The feature of this target that stands out is a tryptophan on one of its helices, a broad aromatic surface that a binder can cover with greasy side chains of its own. The target is an antitoxin SocA-like Panacea domain-containing protein from Gammaproteobacteria, and the binder is a 94-residue minibinder. Nobody measured anything here: the structures are computed, and each call on binding comes from how a structure prediction model scored the interface.

Target sequence: MKYSAIAIANAFIEQANNGKINNLTPMKLQKLMFFAQSWHLKSTNMPLFDGNFERWQYGPVLPEIYHEFKKFGYRSIHELGSNMWNEFHKIDTYDYQVTEFLKQIVDAYGNYTGTELSWMTHQPETAWSNGQLGTIINSQDMINGKV

Starting binder: MADIIKEVFKEVRKTSKKIEKIRDNGDDDEDDQKAVKELLDDFYKKILKIIKKMIKESKKEGIDPKEVKKLVKQILHIYYFFKEEYGFDPWEIF

Predicted starting complex, target first:
């Protein structure tokens, strides 16, 4: 059962607006989404959401999410986003399994800065560190990579 | 040596909270931009102080210079992650 990347981004933004995530910068959003996808793949062998993370200089990045939220620059994100067809997507509020899973991700990672999360993705044996800049981090990389 | 990375992240968290307060509660005017710039400058100075302290202690303990260089590189990478997250462009504030 897959969601769009923007639906999951919006779920994190809603939690930040409810005070559950401090300082949700564009960098931090990317890393929270990366850890959510990584743990979902590890536990289920199924992606939580569509899209491919790429190996950028400062860690894993979903290009679609980067382009949607780069307008916030270095500030916290407060507004929900749209996909590249201007479609507004959200997770189903009654999808308690996904809602609880995302809450667990926020509990584990939400109090780290994006700086700390990005540094964690650069450590030895991580999915990001096991490939070259500019390449895609595939599902198997994320299943095998240290988190 | 592991304590040094922990010390660096302590400063990251402290500075991040101060920047968040300015950017979430302010209008991003010249005073806000100046305050963030001062926090970034202070953070840079603190990182240099941590590196200097680490190098001094490493010489006293006889630690391999290659290991010291590796750790300095890690600290500088954390500094650049921080700059990427919070950014600073002095030309925007003139």
């Amino acid at each position: 059962m897959k969601y769009s990347a923007i639906a999951i981004a919006n779920a994190f933004i809603e939690q930040a607006n409810n005070g559950k995530i401090n300082n949700l910068t564009p960098m931090k959003l990317q890393k929270l989404m990366f850890f959510a996808q990584s743990w979902h793949l590890k536990s289920t062998n199924m992606p939580l959401f569509d899209g491919n993370f790429e190996r950028w200089q400062y860690g894993p990045v979903l290009p679609e999410i980067y382009h949607e939220f780069k307008k916030f620059g270095y500030r916290s994100i407060h507004e929900l986003g749209s996909n590249m067809w201007n479609e507004f997507h959200k997770i189903d509020t009654y999808d308690y399994q996904v809602t609880e899973f995302l809450k667990q991700i926020v509990d584990a990672y939400g109090n780290y800065t994006g700086t700390e999360l990005s540094w964690m993705t650069h450590q030895p044996e991580t999915a990001w560190s096991n490939g070259q800049l500019g390449t895609i981090i595939n599902s198997q990389d994320m299943i095998n990579g240290k988190v | 040596m592991a304590d040094i990375i922990k010390e660096v992240f302590k400063e990251v968290r402290k500075t991040s909270k101060k920047i968040e307060k300015i950017r979430d509660n302010g209008d991003d005017d010249e005073d806000d931009q100046k305050a963030v710039k001062e926090l970034l400058d202070d953070f840079y100075k603190k990182i240099l102080k941590i590196i200097k302290k680490m190098i001094k202690e490493s010489k006293k303990e006889g630690i391999d210079p290659k290991e010291v260089k590796k750790l300095v590189k890690q600290i500088l990478h954390i500094y650049y992650f921080f700059k990427e997250e919070y950014g600073f462009d002095p030309w925007e504030i003139f």

That tryptophan is the target's W119. In the starting model, the binder's I5 and F9 (helix 1) and I78 and F81 (helix 3) all lay against it. Nearby, the binder's E85 hydrogen-bonded to the target's T25, T115 and the backbone of G114. At the other end of the site, the binder's E20 and Y86 met the target's N23, while D28 formed a salt bridge with the target's R75. Each mutant below was built on the running best, which changed only when a mutant was predicted to beat it.

### Trial 1: D28→T + E85→D

The D28→T + E85→D mutant was thought to be less able to bind the target, so the starting design stayed the running best. D28, in a loop, had paired with the target's R75; T28 kept a hydrogen bond but lost the salt bridge. On helix 3, D85 still hydrogen-bonded to T115 and the backbone of G114, but lost its contacts with T25 and M27. The likely reason there is reach, since aspartate carries the same charge on a shorter side chain. The pair can't say which replacement mattered more.

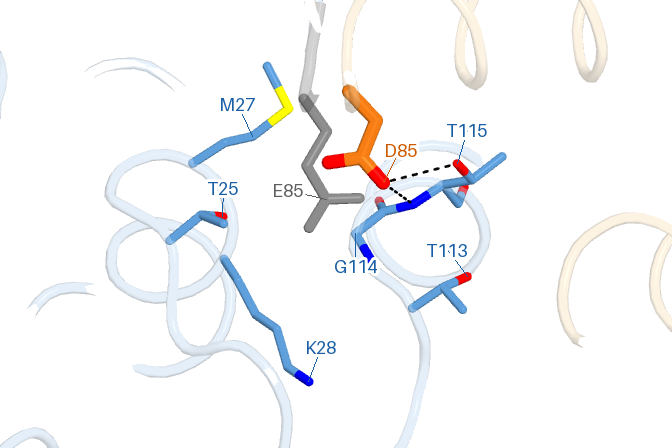
Close-up of E85→D near the target's T25, M27, G114 and T115, with the old side chain gray, the new one orange and the target's residues blue. Here and below, any dashes link polar atoms that lie close in one sampled model; the text goes by what most predictions agree on, which may be fewer bonds.

### Trial 2: E85→Q

The predicted interface score for E85→Q against the target was much worse than that of the running best. E85 had been hydrogen-bonding to T25, T115 and the backbone of G114. With Q85 the model no longer placed the binder confidently, so there are no new contacts to compare. Glutamine is nearly the same size as glutamate but neutral, which suggests that the negative charge matters here.

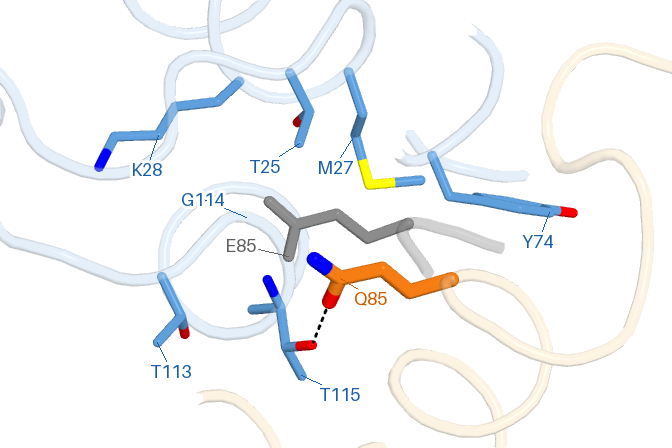
Close-up of E85→Q, with the target's T25, M27, G114 and T115 among the residues drawn.

### Trial 3: S16→E + I78→V

The sequence containing S16→E + I78→V was predicted to bind the target far more loosely. S16, on helix 1, had sat lightly beside the target's N23 and T113, and I78, on helix 3, had pressed against W119. The mutant's pose was too uncertain to read contacts from. A bulkier charge at 16 and a smaller greasy side chain at 78 are both plausible causes, and this trial can't separate them.

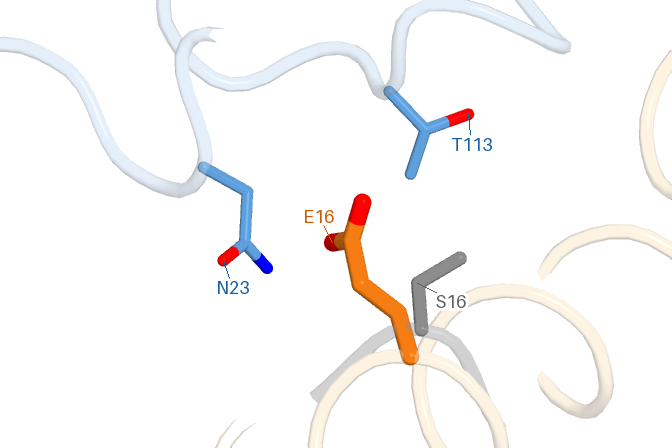
Close-up of S16→E beside the target's N23 and T113.

### Trial 4: D28→E

For the binder carrying D28→E, the association with the target was predicted to be on par with the running best, which was left unchanged. D28 had held a salt bridge with the target's R75, whereas E28 only grazed that residue. The charge was the same and the side chain longer, yet the contact mostly went away at no predicted cost. That salt bridge was probably worth little.

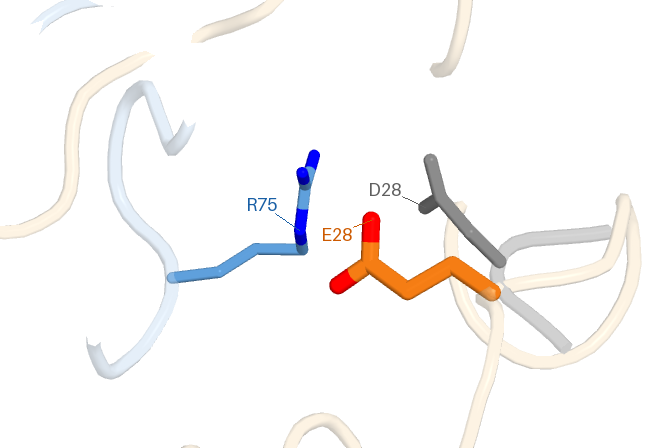
Close-up of D28→E beside the target's R75.

### Trial 5: F81→L + F94→Q

Assessed with F81→L + F94→Q, the binder was predicted to outperform the running best, and both replacements were carried forward. F81, on helix 3, had spread over the target's M27, Y58, T115, S118, W119 and H122. L81 kept only Y58, S118 and W119, while the binder's H77 picked up H122. Position 94, near the chain's end, had no steady contact with the target before or after. Fewer contacts don't explain a gain; perhaps the smaller leucine was less crowded. The two replacements were never tested apart.

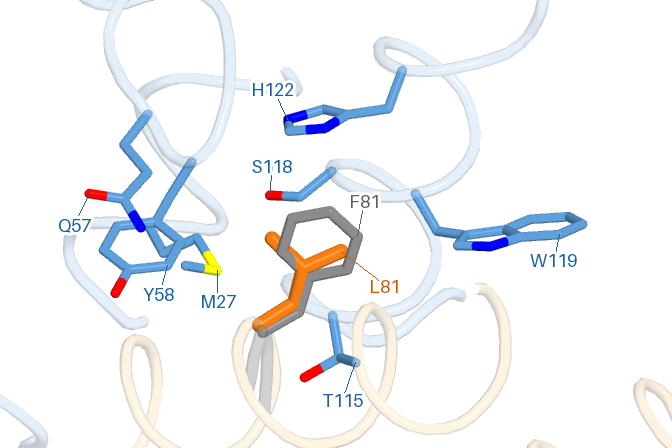
Close-up of F81→L among the target's M27, Y58, S118, W119 and H122.

### Trial 6: F9→I + R13→L

The F9→I + R13→L mutant was thought to be far less able to bind the target, and was dropped. Both positions are on helix 1. F9 had packed against the target's E116 and W119; I9 kept E116 but lost W119. R13 had formed a salt bridge with E116, and L13 barely reached it. Losing an aromatic contact and a charge pair together plausibly hurt, though their shares are unknown.

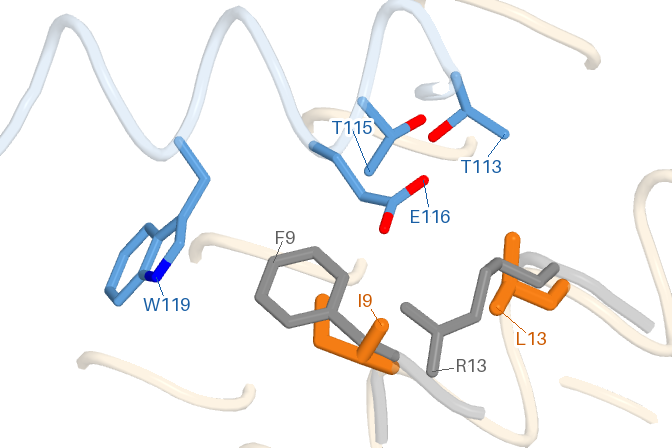
Close-up of F9→I and R13→L near the target's T113, T115, E116 and W119.

### Trial 7: Y86→Q + F88→L

The predicted interface score for Y86→Q + F88→L against the target was about equal to that of the running best, which stayed in place. Y86, at the end of helix 3, had hydrogen-bonded to the target's N23; Q86 lost that and sat only lightly by Y74. F88, in the following loop, had brushed Y74, and L88 touched nothing steadily. These contacts were probably minor ones at the edge of the site.

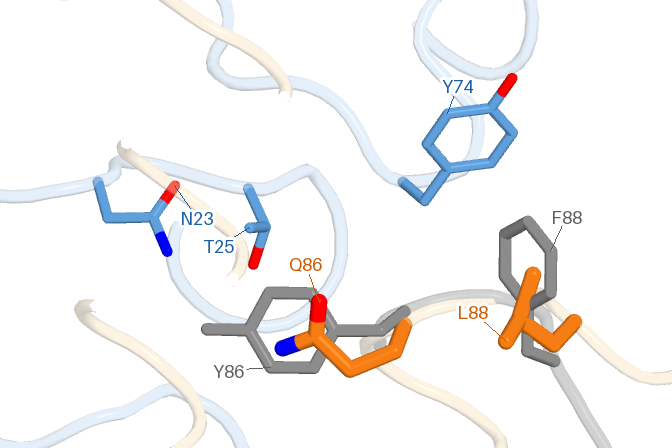
Close-up of Y86→Q and F88→L near the target's N23, T25 and Y74.

### Trial 8: F9→R

The sequence containing F9→R was predicted to bind the target more loosely. The new arginine did find a partner, forming a salt bridge with the target's E116, but the packing against W119 was gone. The binder's R13 already paired with E116, so a second positive charge there probably added less than the lost aromatic contact had given.

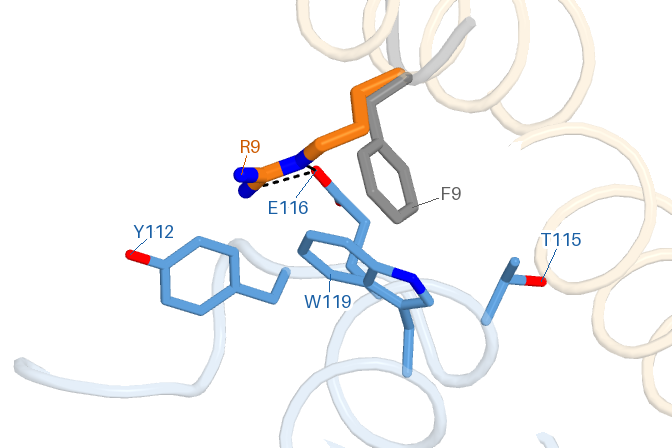
Close-up of F9→R near the target's T115, E116 and W119.

### Trial 9: S16→L + R23→E

For the binder carrying S16→L + R23→E, the association with the target was predicted to be strongly disfavored relative to the running best. R23, on helix 1, had packed on the target's Y74 and hydrogen-bonded to its backbone. E23 instead met R75 and the backbone of S76. L16 packed on N23 and T113, more firmly than serine had. Elsewhere, the binder's V12 lost T115 and R13 lost E116. The new contacts look reasonable and don't explain so large a drop; a bulky, greasy side chain beside polar N23 is one suspect.

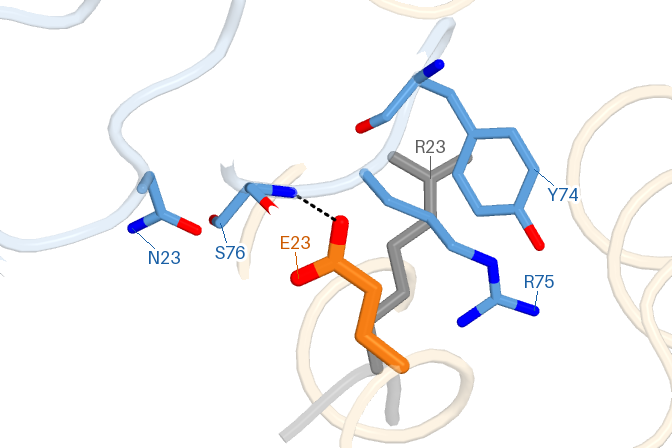
Close-up of R23→E near the target's N23, Y74, R75 and S76.

### Trial 10: F82→E + E84→R

Assessed with F82→E + E84→R, the binder was predicted to underperform the running best by a wide margin. F82, on helix 3, had rested lightly on the target's T115, and E82 hydrogen-bonded to it. E84 had packed on M27 and Y58, and R84 kept only Y58. E20 also lost its hydrogen bond to the backbone of N23. One new hydrogen bond probably didn't repay swapping a greasy side chain for a charged one, but the cause could lie at either position.

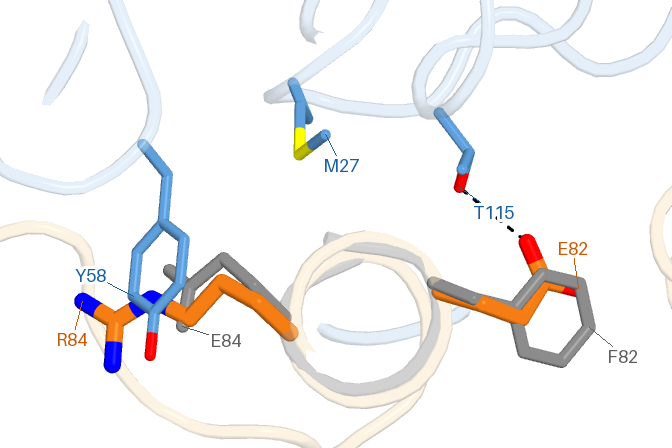
Close-up of F82→E and E84→R near the target's M27, Y58 and T115.

### Trial 11: D29→E

The D29→E mutant was thought to be better able to bind the target, and it became the running best. D29, at the start of helix 2, had made no steady contact. E29 hydrogen-bonded to the target's Y74 and formed a salt bridge with R75. The binder's D32 also paired with R75, and R23 gained hydrogen bonds to N23 and S76. The longer side chain probably let the same negative charge reach its partners.

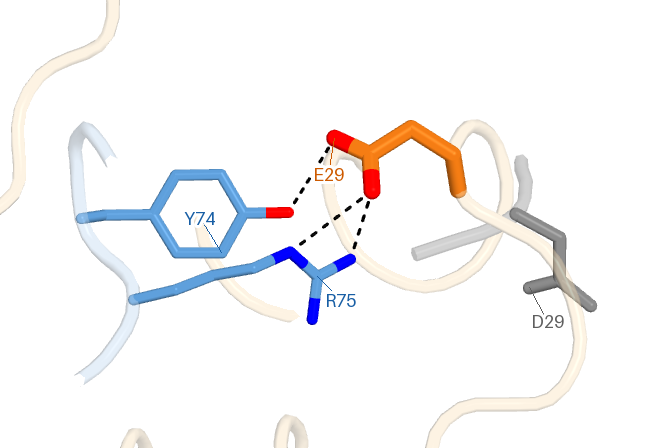
Close-up of D29→E beside the target's Y74 and R75, with the old binder laid onto the new pose.

### Trial 12: Q74→N + E84→Q

The predicted interface score for Q74→N + E84→Q against the target was about equal to that of the running best, so neither replacement was kept. Both positions are on helix 3. Q74 had no steady contact, while N74 packed on the target's W119. Q84 rested on M27 and Y58 just as E84 had. The charge at 84 therefore seems dispensable when size and shape are kept.

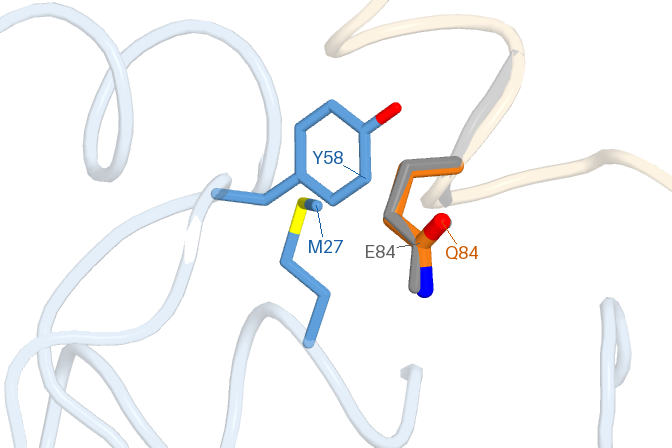
Close-up of E84→Q on the target's M27 and Y58.

### Trial 13: P90→N

The sequence containing P90→N was predicted to bind the target with essentially unchanged tightness, and the running best stood. P90 is in the tail after helix 3, and neither proline nor asparagine touched the target steadily. The binder's D32 lost its salt bridge with the target's R75, apparently at little cost.

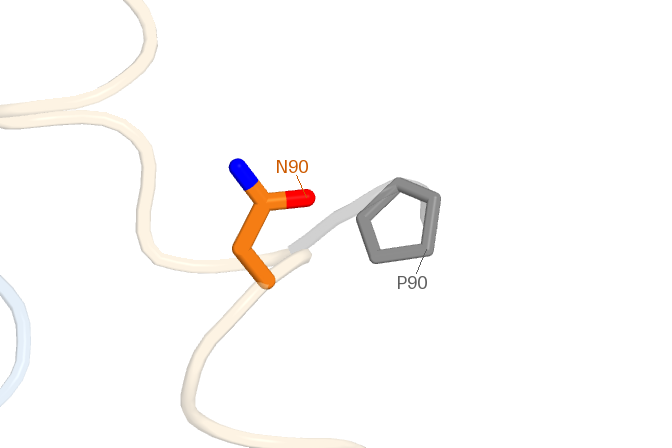
Close-up of P90→N, with the old binder laid onto the new pose and no target residue close enough to be drawn.

### Trial 14: V36→I + I93→P

For the binder carrying V36→I + I93→P, the association with the target was predicted to be disfavored relative to the running best. V36, on helix 2, had packed on the target's Y74, and I36 still did. I93, in the tail, had touched nothing steadily, while P93 met W56. What disappeared was E29's hydrogen bond to Y74 and its salt bridge with R75, which may account for the loss.

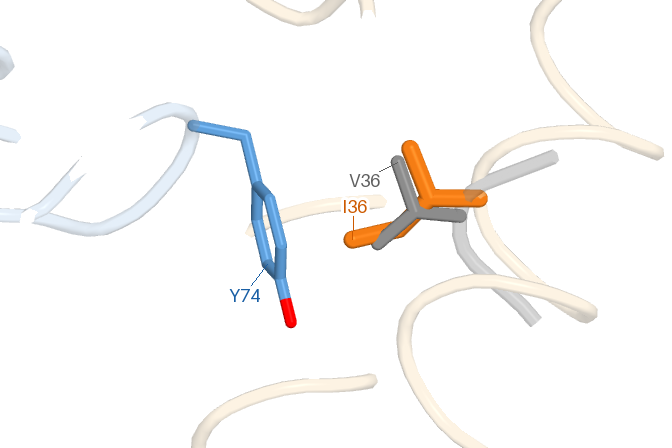
Close-up of V36→I beside the target's Y74.

### Trial 15: E84→M + E85→N

Assessed with E84→M + E85→N, the binder was predicted to fall far short of the running best. M84 kept the target's Y58 but lost M27. N85 lost its hydrogen bonds to T25, T115 and the backbone of G114, gaining one to S118, and the whole pose shifted. Asparagine is both shorter than glutamate and neutral, so it probably failed E85's role twice over, though M84 may have contributed.

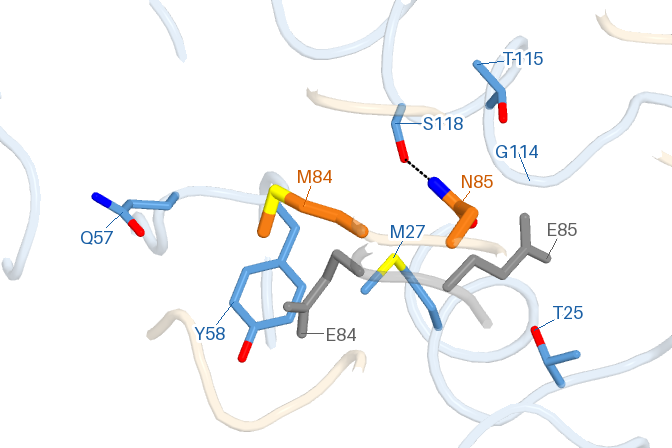
Close-up of E84→M and E85→N near the target's T25, M27, Y58, G114, T115 and S118.

### Trial 16: V36→A + L81→F

The V36→A + L81→F mutant was thought to be far less able to bind the target. A36 lost V36's packing on the target's Y74, as expected for so small a side chain. F81 regained T115 and H122 while keeping Y58, S118 and W119, so wider coverage at 81 did not rescue the mutant. The binder's E29 also lost its hydrogen bond to Y74. The two replacements can't be judged separately.

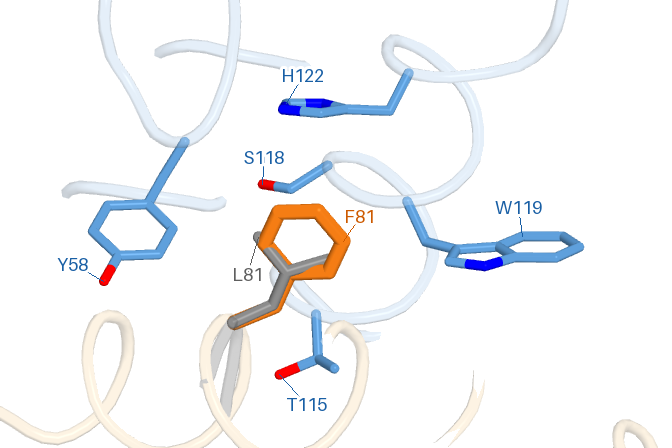
Close-up of L81→F among the target's Y58, T115, S118, W119 and H122.

### Trial 17: I78→T

The predicted interface score for I78→T against the target was much worse than that of the running best. I78 had packed on the target's W119, and T78 hardly met it. Threonine is smaller and more polar than isoleucine, so it probably made a poor partner for the tryptophan. Hydrogen bonds from R23 and E29 at the far end of the site were lost as well.

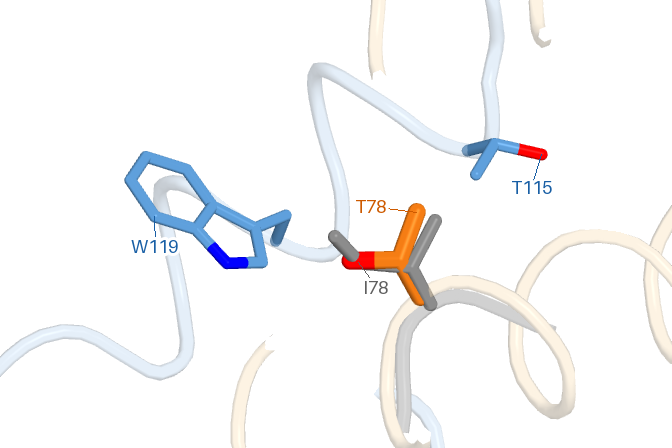
Close-up of I78→T near the target's T115 and W119.

### Trial 18: E20→K

The sequence containing E20→K was predicted to bind the target more loosely. E20, on helix 1, had hydrogen-bonded to the backbone of the target's N23. K20 still packed on N23 but lost that bond. R23, E29 and D32 also lost polar contacts with N23, Y74 and R75 respectively. Reversing the charge probably removed a partner that suited this spot.

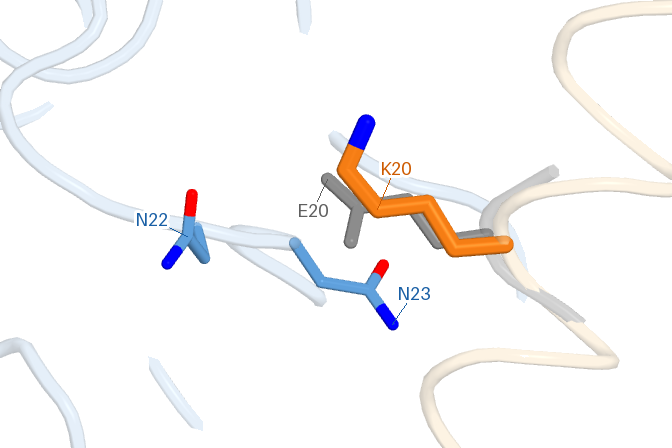
Close-up of E20→K beside the target's N22 and N23.

### Where the design ended up

The overall best was the mutant from trial 11, which is the starting design with F81→L, F94→Q and D29→E. It was predicted to bind far better than the start.

Final binder: MADIIKEVFKEVRKTSKKIEKIRDNGDDEEDDQKAVKELLDDFYKKILKIIKKMIKESKKEGIDPKEVKKLVKQILHIYYLFKEEYGFDPWEIQ

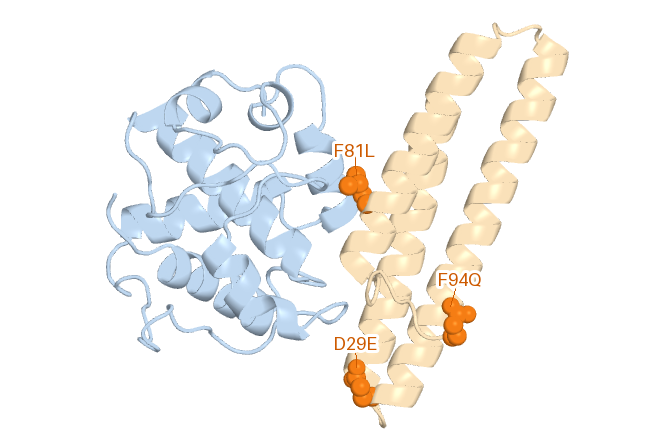
The whole final complex, with the target pale blue, the binder pale orange and the side chains that differ from the start shown as orange spheres.

### What this target wants from a binder

The predictions favor greasy side chains over the target's W119. Position 78 wants isoleucine: threonine alone was costly, and valine failed in a pair. Position 9 wants phenylalanine, since arginine lost the tryptophan despite gaining a salt bridge. Leucine at 81 was part of a gain, though never tested alone.

Position 85 wants glutamate, with both its length and its charge. Glutamine alone failed badly, and aspartate and asparagine did poorly in pairs. Position 84 is looser, as glutamine was tolerated there.

At the N23 to S76 end, the predictions favor acids with the right reach: glutamate at 29 to meet Y74 and R75, and glutamate rather than lysine at 20. Keeping R23 and V36 also looks prudent, though their replacements were tested only in pairs. The salt bridge from 28 seems optional, and positions 86, 88 and 90 look forgiving.

Avoid polar replacements facing W119, a neutral side chain at 85, and bulk at 16, where the evidence comes only from pairs. Above all, don't just count contacts: leucine at 81 touched less of the target than phenylalanine, yet came with a better prediction.